Designing an antibody against a DUF3572 protein

The starting design is an antibody Fv directed at a DUF3572 domain-containing protein from Flavimaribacter sediminis. All structures and binding effects described here are inferred by computation, not observed.

Target sequence: MALCADILSWISANEEMMSRFWALSGLTPETLRDAAAQPGFAAGVFDFLANHEPTLLAYCEDRQISPQTIVNAWYSENGGPLPGANP

Starting design: VH: QVQLVESGGGVVQPGRSLRLSCAASGFTFSKFFMHWVRQAPGKGLEWVAIIWYDGSNKYYADSVKGRFTISRDNSKNTLHLQMNSLRAEDTAIYYCARALGGRGILQRPWAMDVWGQGTTVTVSS VL: QSVLTQPPSVSEAPRQRVTISCSGSSSNSRFLVINWYQQFPGKAPKLLIYYDDERPSGVSDRFSGSKSGTSASLAISGLQSEDEAYYYCAAIDASRQTLVFGGGTKLTVL

Numbering runs sequentially along each chain, and residues not marked VH or VL belong to the target. CDR-H3 sets VH Ile105 against Phe21, Phe41 and Gly44, and VH Leu106 against Leu24, Ser25, Asp47 and Phe48. The backbones of VH Gln107 and VH Arg108 hydrogen-bond to that of Leu24. The VL loops lie along the stretch from Glu15 to Leu24 and reach His52. This design is the first reference, and each variant is built on, and compared with, the current reference.

1. Changing VH Gly102 to Pro, VH Arg103 to Pro and VL Tyr51 to Phe is computed to be strongly unfavorable. In the reference, VH Arg103 rests on Pro83 and the VL Tyr51 hydroxyl bonds to the Ala23 backbone. Phe lacks that hydroxyl, and consecutive prolines may distort CDR-H3, but the variant has no reliable pose to confirm either cause.

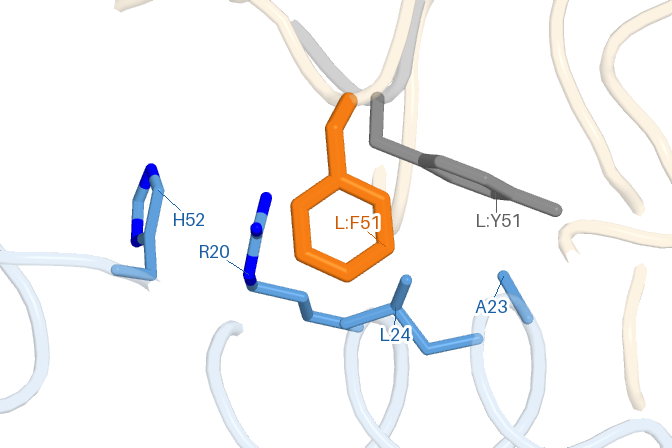
VL Tyr51 (gray) to Phe (orange), overlaid on the reference pose, with target Arg20, Ala23, Leu24 and His52 in blue. Throughout, dashed lines are the polar contacts of just the one model drawn; only those that persist from model to model count as bonds in the text.

2. VH Tyr59 to Asp, VH Gly101 to His and VH Gly102 to Ser are together computed to be very unfavorable. VH Tyr59 only grazes Thr28 and neither glycine has a steady contact, so the contacts explain little. The variant cannot be placed confidently; perhaps the loop needs glycine's flexibility.

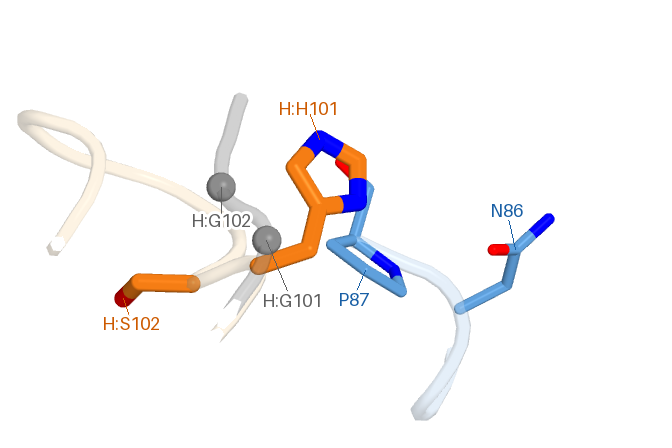
VH Gly101 to His and VH Gly102 to Ser, overlaid on the reference pose near Asn86 and Pro87.

3. VL Leu32 to Ile is computed to be unfavorable. The leucine makes no lasting target contact, and the variant's placement is uncertain. Branching nearer the backbone might disturb CDR-L1.

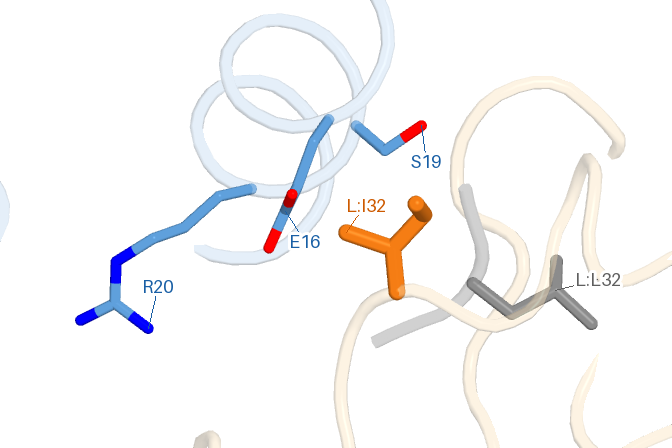
VL Leu32 to Ile, with Glu16, Ser19 and Arg20.

4. VL Glu54 to Tyr is computed to be favorable, and this variant becomes the reference. Tyrosine replaces the salt bridge to Arg20 with a hydrogen bond, keeps the His52 packing and bonds to the Asn51 backbone. VL Asp52 now pairs with Arg20 and escapes the like charge of Glu16. The benefit may come from extending the loop's reach while Arg20 keeps an acidic partner.

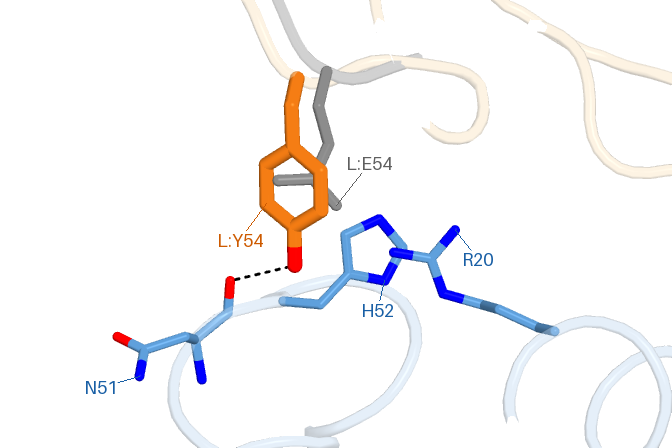
VL Glu54 to Tyr, with Arg20, Asn51 and His52.

5. The computed effect of VH Phe32 to Tyr, VL Tyr51 to Val and VL Ala94 to Pro is favorable, and all are carried forward. VL Val51 lies against Arg20 and Leu24 without the tyrosine's hydrogen bonds, VL Pro94 adds Ser19 to the Trp22 and Ala23 contacts, and VH residue 32 stays off the target. Nearby, VL Tyr50 meets Leu24 and VL Arg55 gains a backbone bond with Asn86, while the VL Asp52 salt bridge and the bond to Asn51 disappear. A closer fit may outweigh these losses, though no single change can be credited.

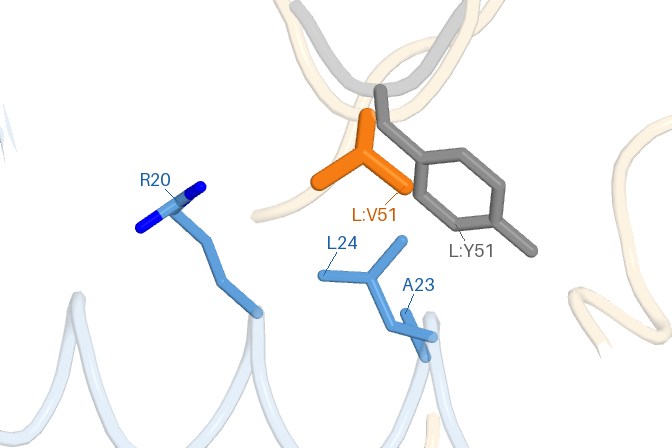
VL Tyr51 to Val, with Arg20, Ala23 and Leu24.

6. A variant with VH Arg103 to Thr, VH Ile105 to Thr and VL Pro94 to Phe is computed to be markedly unfavorable. In the current reference, VH Arg103 forms a salt bridge with Asp47 and bonds to the Gly80 and Pro81 backbones, while VH Ile105 nestles among Phe21, Leu27, Phe41 and Gly44. Neither threonine holds a contact, and the pose shifts. VL Phe94 keeps the proline's partners, so the VH changes are the likelier cause.

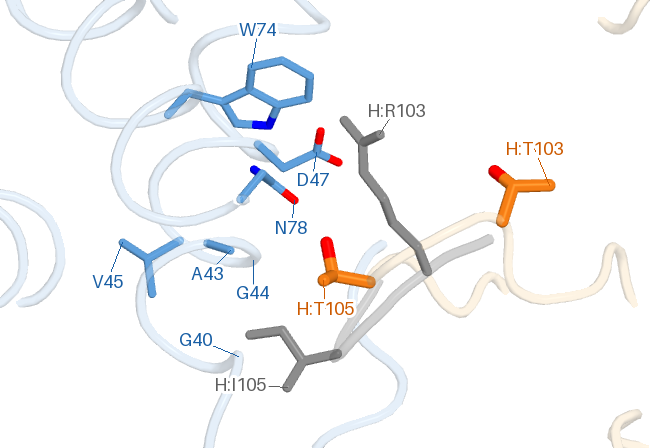
VH Arg103 and VH Ile105 each to Thr, with target residues including Gly44, Asp47 and Asn78.

7. VH Pro109 to Lys, alone, is computed to be strongly unfavorable. Proline sits against Ser25 and Gly26, and with lysine no dependable pose emerges. The compact ring probably shapes the loop in a way that a long, charged side chain cannot.

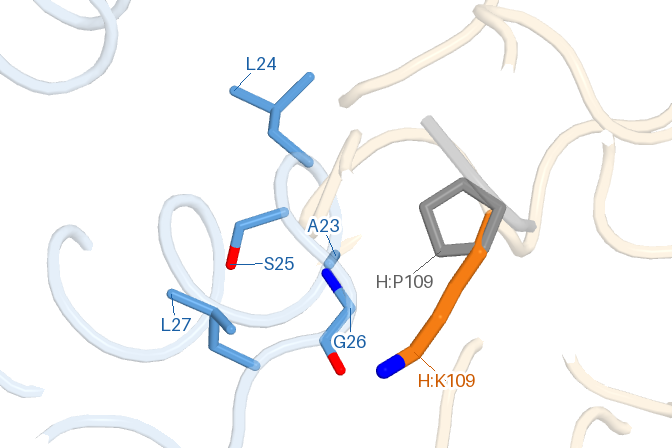
VH Pro109 to Lys, overlaid on the reference pose beside Ala23 through Leu27.

8. Together, VH Leu106 to Ile, VL Tyr54 to Val and VL Pro56 to Ala are computed to be roughly neutral, so the reference stands. VH Ile106 keeps Leu24 and Ser25 but trades Asp47, Phe48 and Leu82 for Gly44. VL Val54 loses the Arg20 hydrogen bond, and VL Ala56 gives up faint contacts with Gly84 and Asn86. The contacts do not explain why this costs so little.

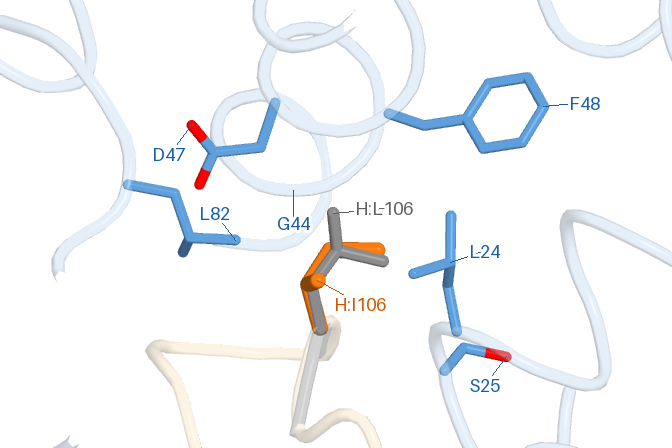
VH Leu106 to Ile, with Leu24, Ser25, Gly44, Asp47, Phe48 and Leu82.

9. For VH Ile105 to His with VL Leu32 to Thr, the computed result is very unfavorable. The variant has no trustworthy pose. Polar histidine plausibly suits the Phe21 and Phe41 patch poorly, but VL Leu32, which by now touches Glu15 and Ser19, may also matter.

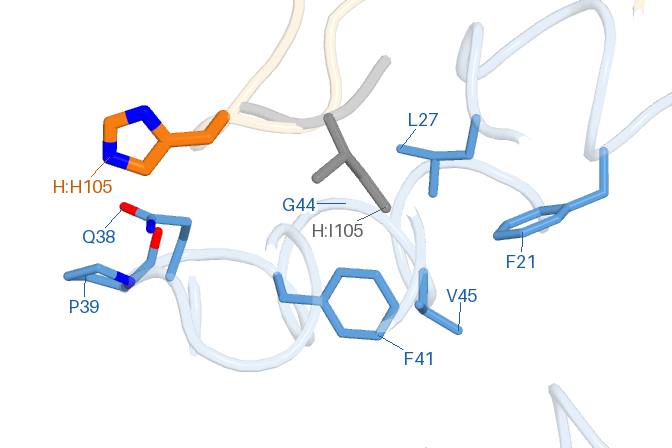
VH Ile105 to His, with target residues including Phe21, Leu27, Phe41 and Gly44.

10. VL Asp52 to Asn with VL Ser95 to Leu is computed to be favorable, giving a new reference. VL Asp52, again close to Glu16, gives way to a neutral amide that brushes Arg20. VL Leu95 reaches Trp22 and Pro29, where serine has no steady contact, and VL Arg30 gains a salt bridge with Glu15. Both reduced repulsion and added hydrophobic packing could contribute.

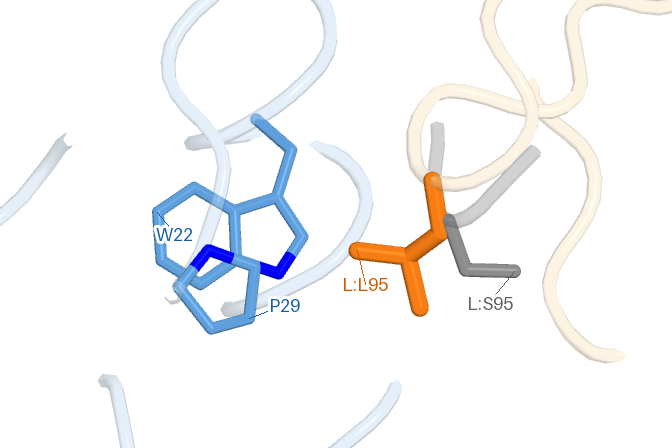
VL Ser95 to Leu, with Trp22 and Pro29.

11. Changing VL Phe31 to His and VL Gln97 to Arg is computed to make little difference, and neither is kept. Histidine retains the backbone bond to Ser19 but loses the Glu15 packing, while arginine firms up a marginal contact with Thr28. These effects may simply be small.

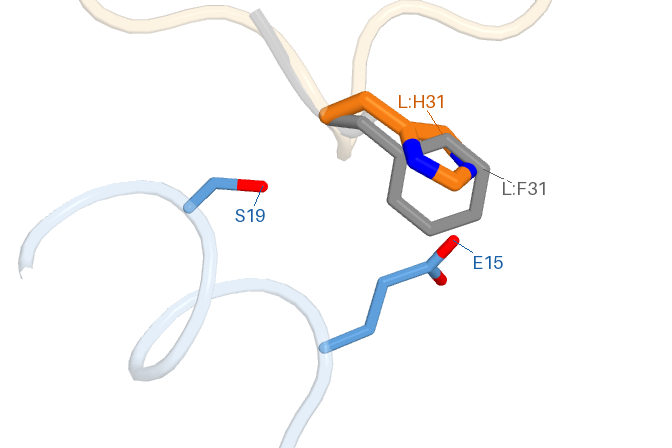
VL Phe31 to His, with Glu15 and Ser19.

12. VH Arg103 to Lys, VL Asp53 to Asn and VL Ser57 to Gln are jointly computed to be unfavorable. Lysine bonds to Asn78 but loses Asp47, Gly80 and Pro81, suggesting that charge alone cannot replace arginine's broad hydrogen-bonding group. The VL changes may share the cost: VL Asn53 keeps its bond to His52 without the packing, and VL Gln57 loses light contacts with Gly84 through Asn86.

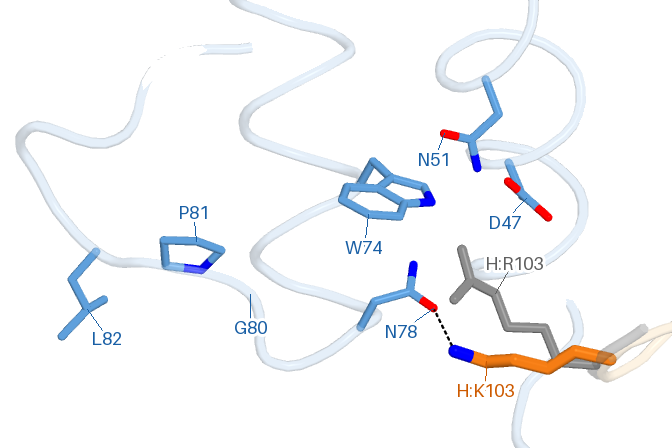
VH Arg103 to Lys, with target residues including Asp47, Asn78, Gly80 and Pro81.

13. Combining VH Trp110 to Phe, VL Asp53 to Glu and VL Arg55 to Asn is computed to be highly unfavorable. In the reference, VH Trp110 skims Ala23, VL Asp53 bonds to His52 and the VL Arg55 backbone holds Asn86. With the variant's pose unresolved, the cause is unclear, though the tryptophan might support CDR-H3 from within.

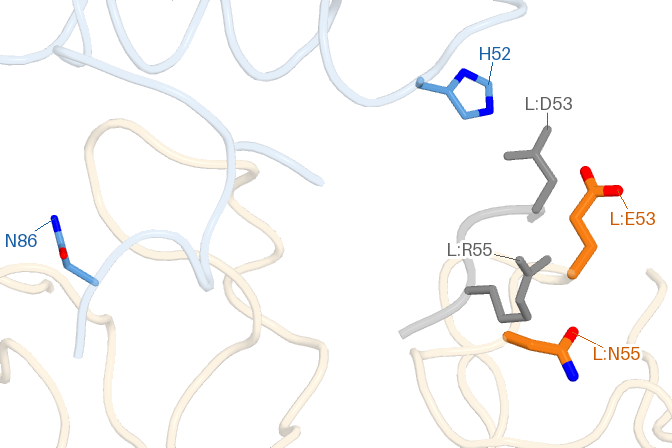
VL Asp53 to Glu and VL Arg55 to Asn, with His52 and Asn86.

14. VH Arg108 to His is computed to be unfavorable. The backbone bond with Leu24 survives, but the packing against that residue and the bond to the Pro83 backbone go, and VH Ile105 loses Leu27. Histidine is probably too short to span this site.

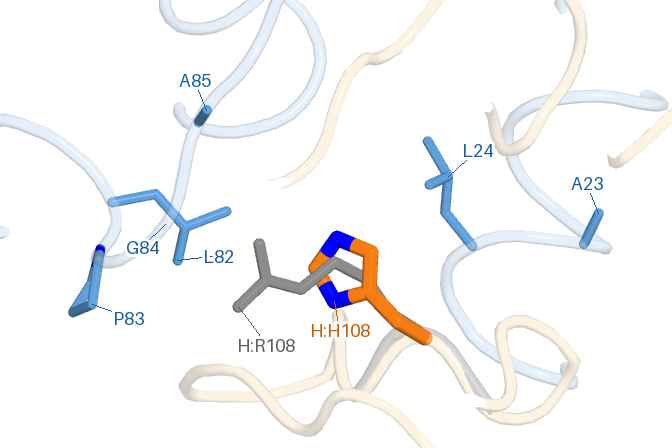
VH Arg108 to His, with Ala23, Leu24 and Leu82 through Ala85.

15. The computed effect of VL Ser57 to Tyr is about neutral, and serine stays. A glancing contact with Gly84 becomes packing and a backbone hydrogen bond. Contacts added to this possibly mobile end of the target may be worth little.

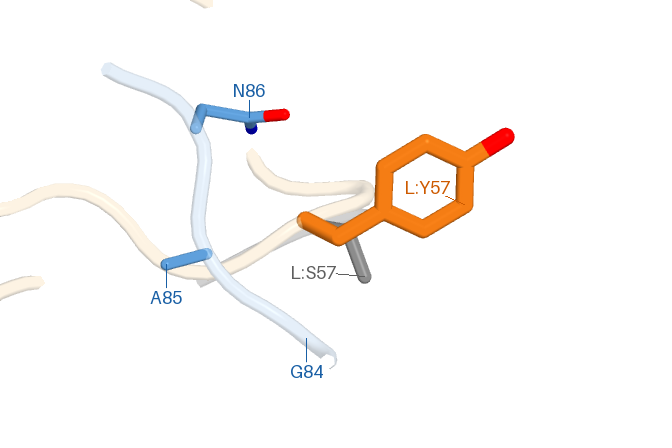
VL Ser57 to Tyr, with Gly84, Ala85 and Asn86.

16. VL Gln97 to Arg, now alone, is computed to be essentially neutral and is not kept. Arginine settles against Thr28, which glutamine only brushes, and VL Leu95 reaches it too. As in variant 11, closer contact here brings no clear predicted gain.

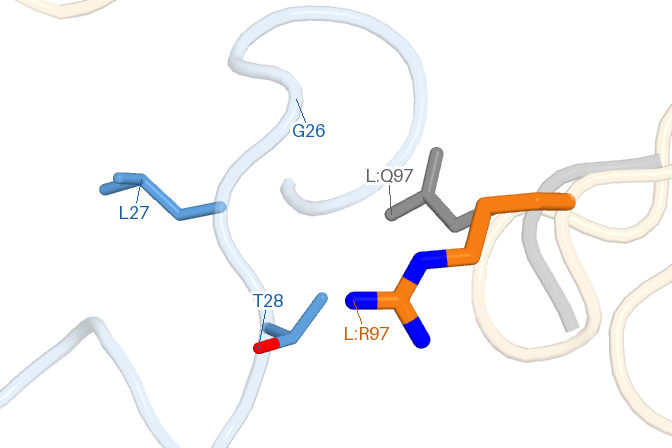
VL Gln97 to Arg, with Gly26, Leu27 and Thr28.

The best design is variant 10, computed to be far more favorable than the start, with a confidently predicted interface. It carries VH Phe32 to Tyr and, in VL, Tyr51 to Val, Asp52 to Asn, Glu54 to Tyr, Ala94 to Pro and Ser95 to Leu.

Final design: VH: QVQLVESGGGVVQPGRSLRLSCAASGFTFSKYFMHWVRQAPGKGLEWVAIIWYDGSNKYYADSVKGRFTISRDNSKNTLHLQMNSLRAEDTAIYYCARALGGRGILQRPWAMDVWGQGTTVTVSS VL: QSVLTQPPSVSEAPRQRVTISCSGSSSNSRFLVINWYQQFPGKAPKLLIYVNDYRPSGVSDRFSGSKSGTSASLAISGLQSEDEAYYYCAAIDPLRQTLVFGGGTKLTVL

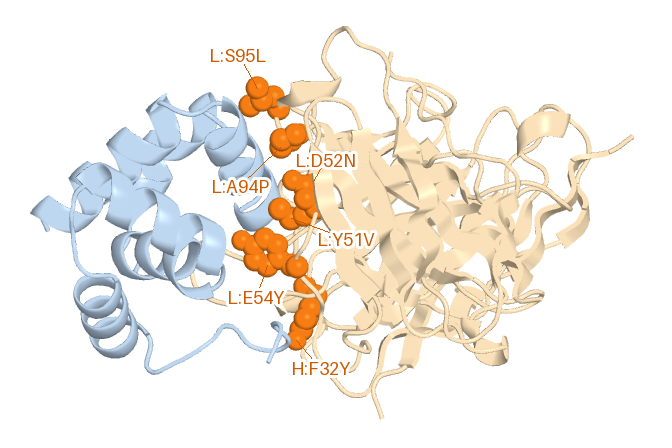
The final complex, with the target pale blue, the binder pale orange and side chains that differ from the start as orange spheres.

For this target, the predictions favor a CDR-H3 with hydrophobic VH Ile105 against Phe21 and Phe41, an aliphatic residue at VH 106 beside Leu24, and VH Pro109 against Ser25 and Gly26. They favor arginine at VH 103, reaching Asp47 and the Gly80 and Pro81 backbones, and at VH 108, spanning Leu24 and Pro83.

In VL, tyrosine is preferred to glutamate at 54 near Arg20 and His52, although valine is tolerated in combination. VL Val51, VL Pro94 and VL Leu95 supply nonpolar packing along Ser19 to Leu24, and neutral VL Asn52 avoids an acid near Glu16, though these were favored only in groups. The predictions argue against replacing VH Pro109 with lysine, VH Arg108 with histidine or VL Leu32 with isoleucine. Less directly, they discourage replacing the CDR-H3 glycines at VH 101 and 102, shortening VH Arg103 or putting a polar side chain at VH 105.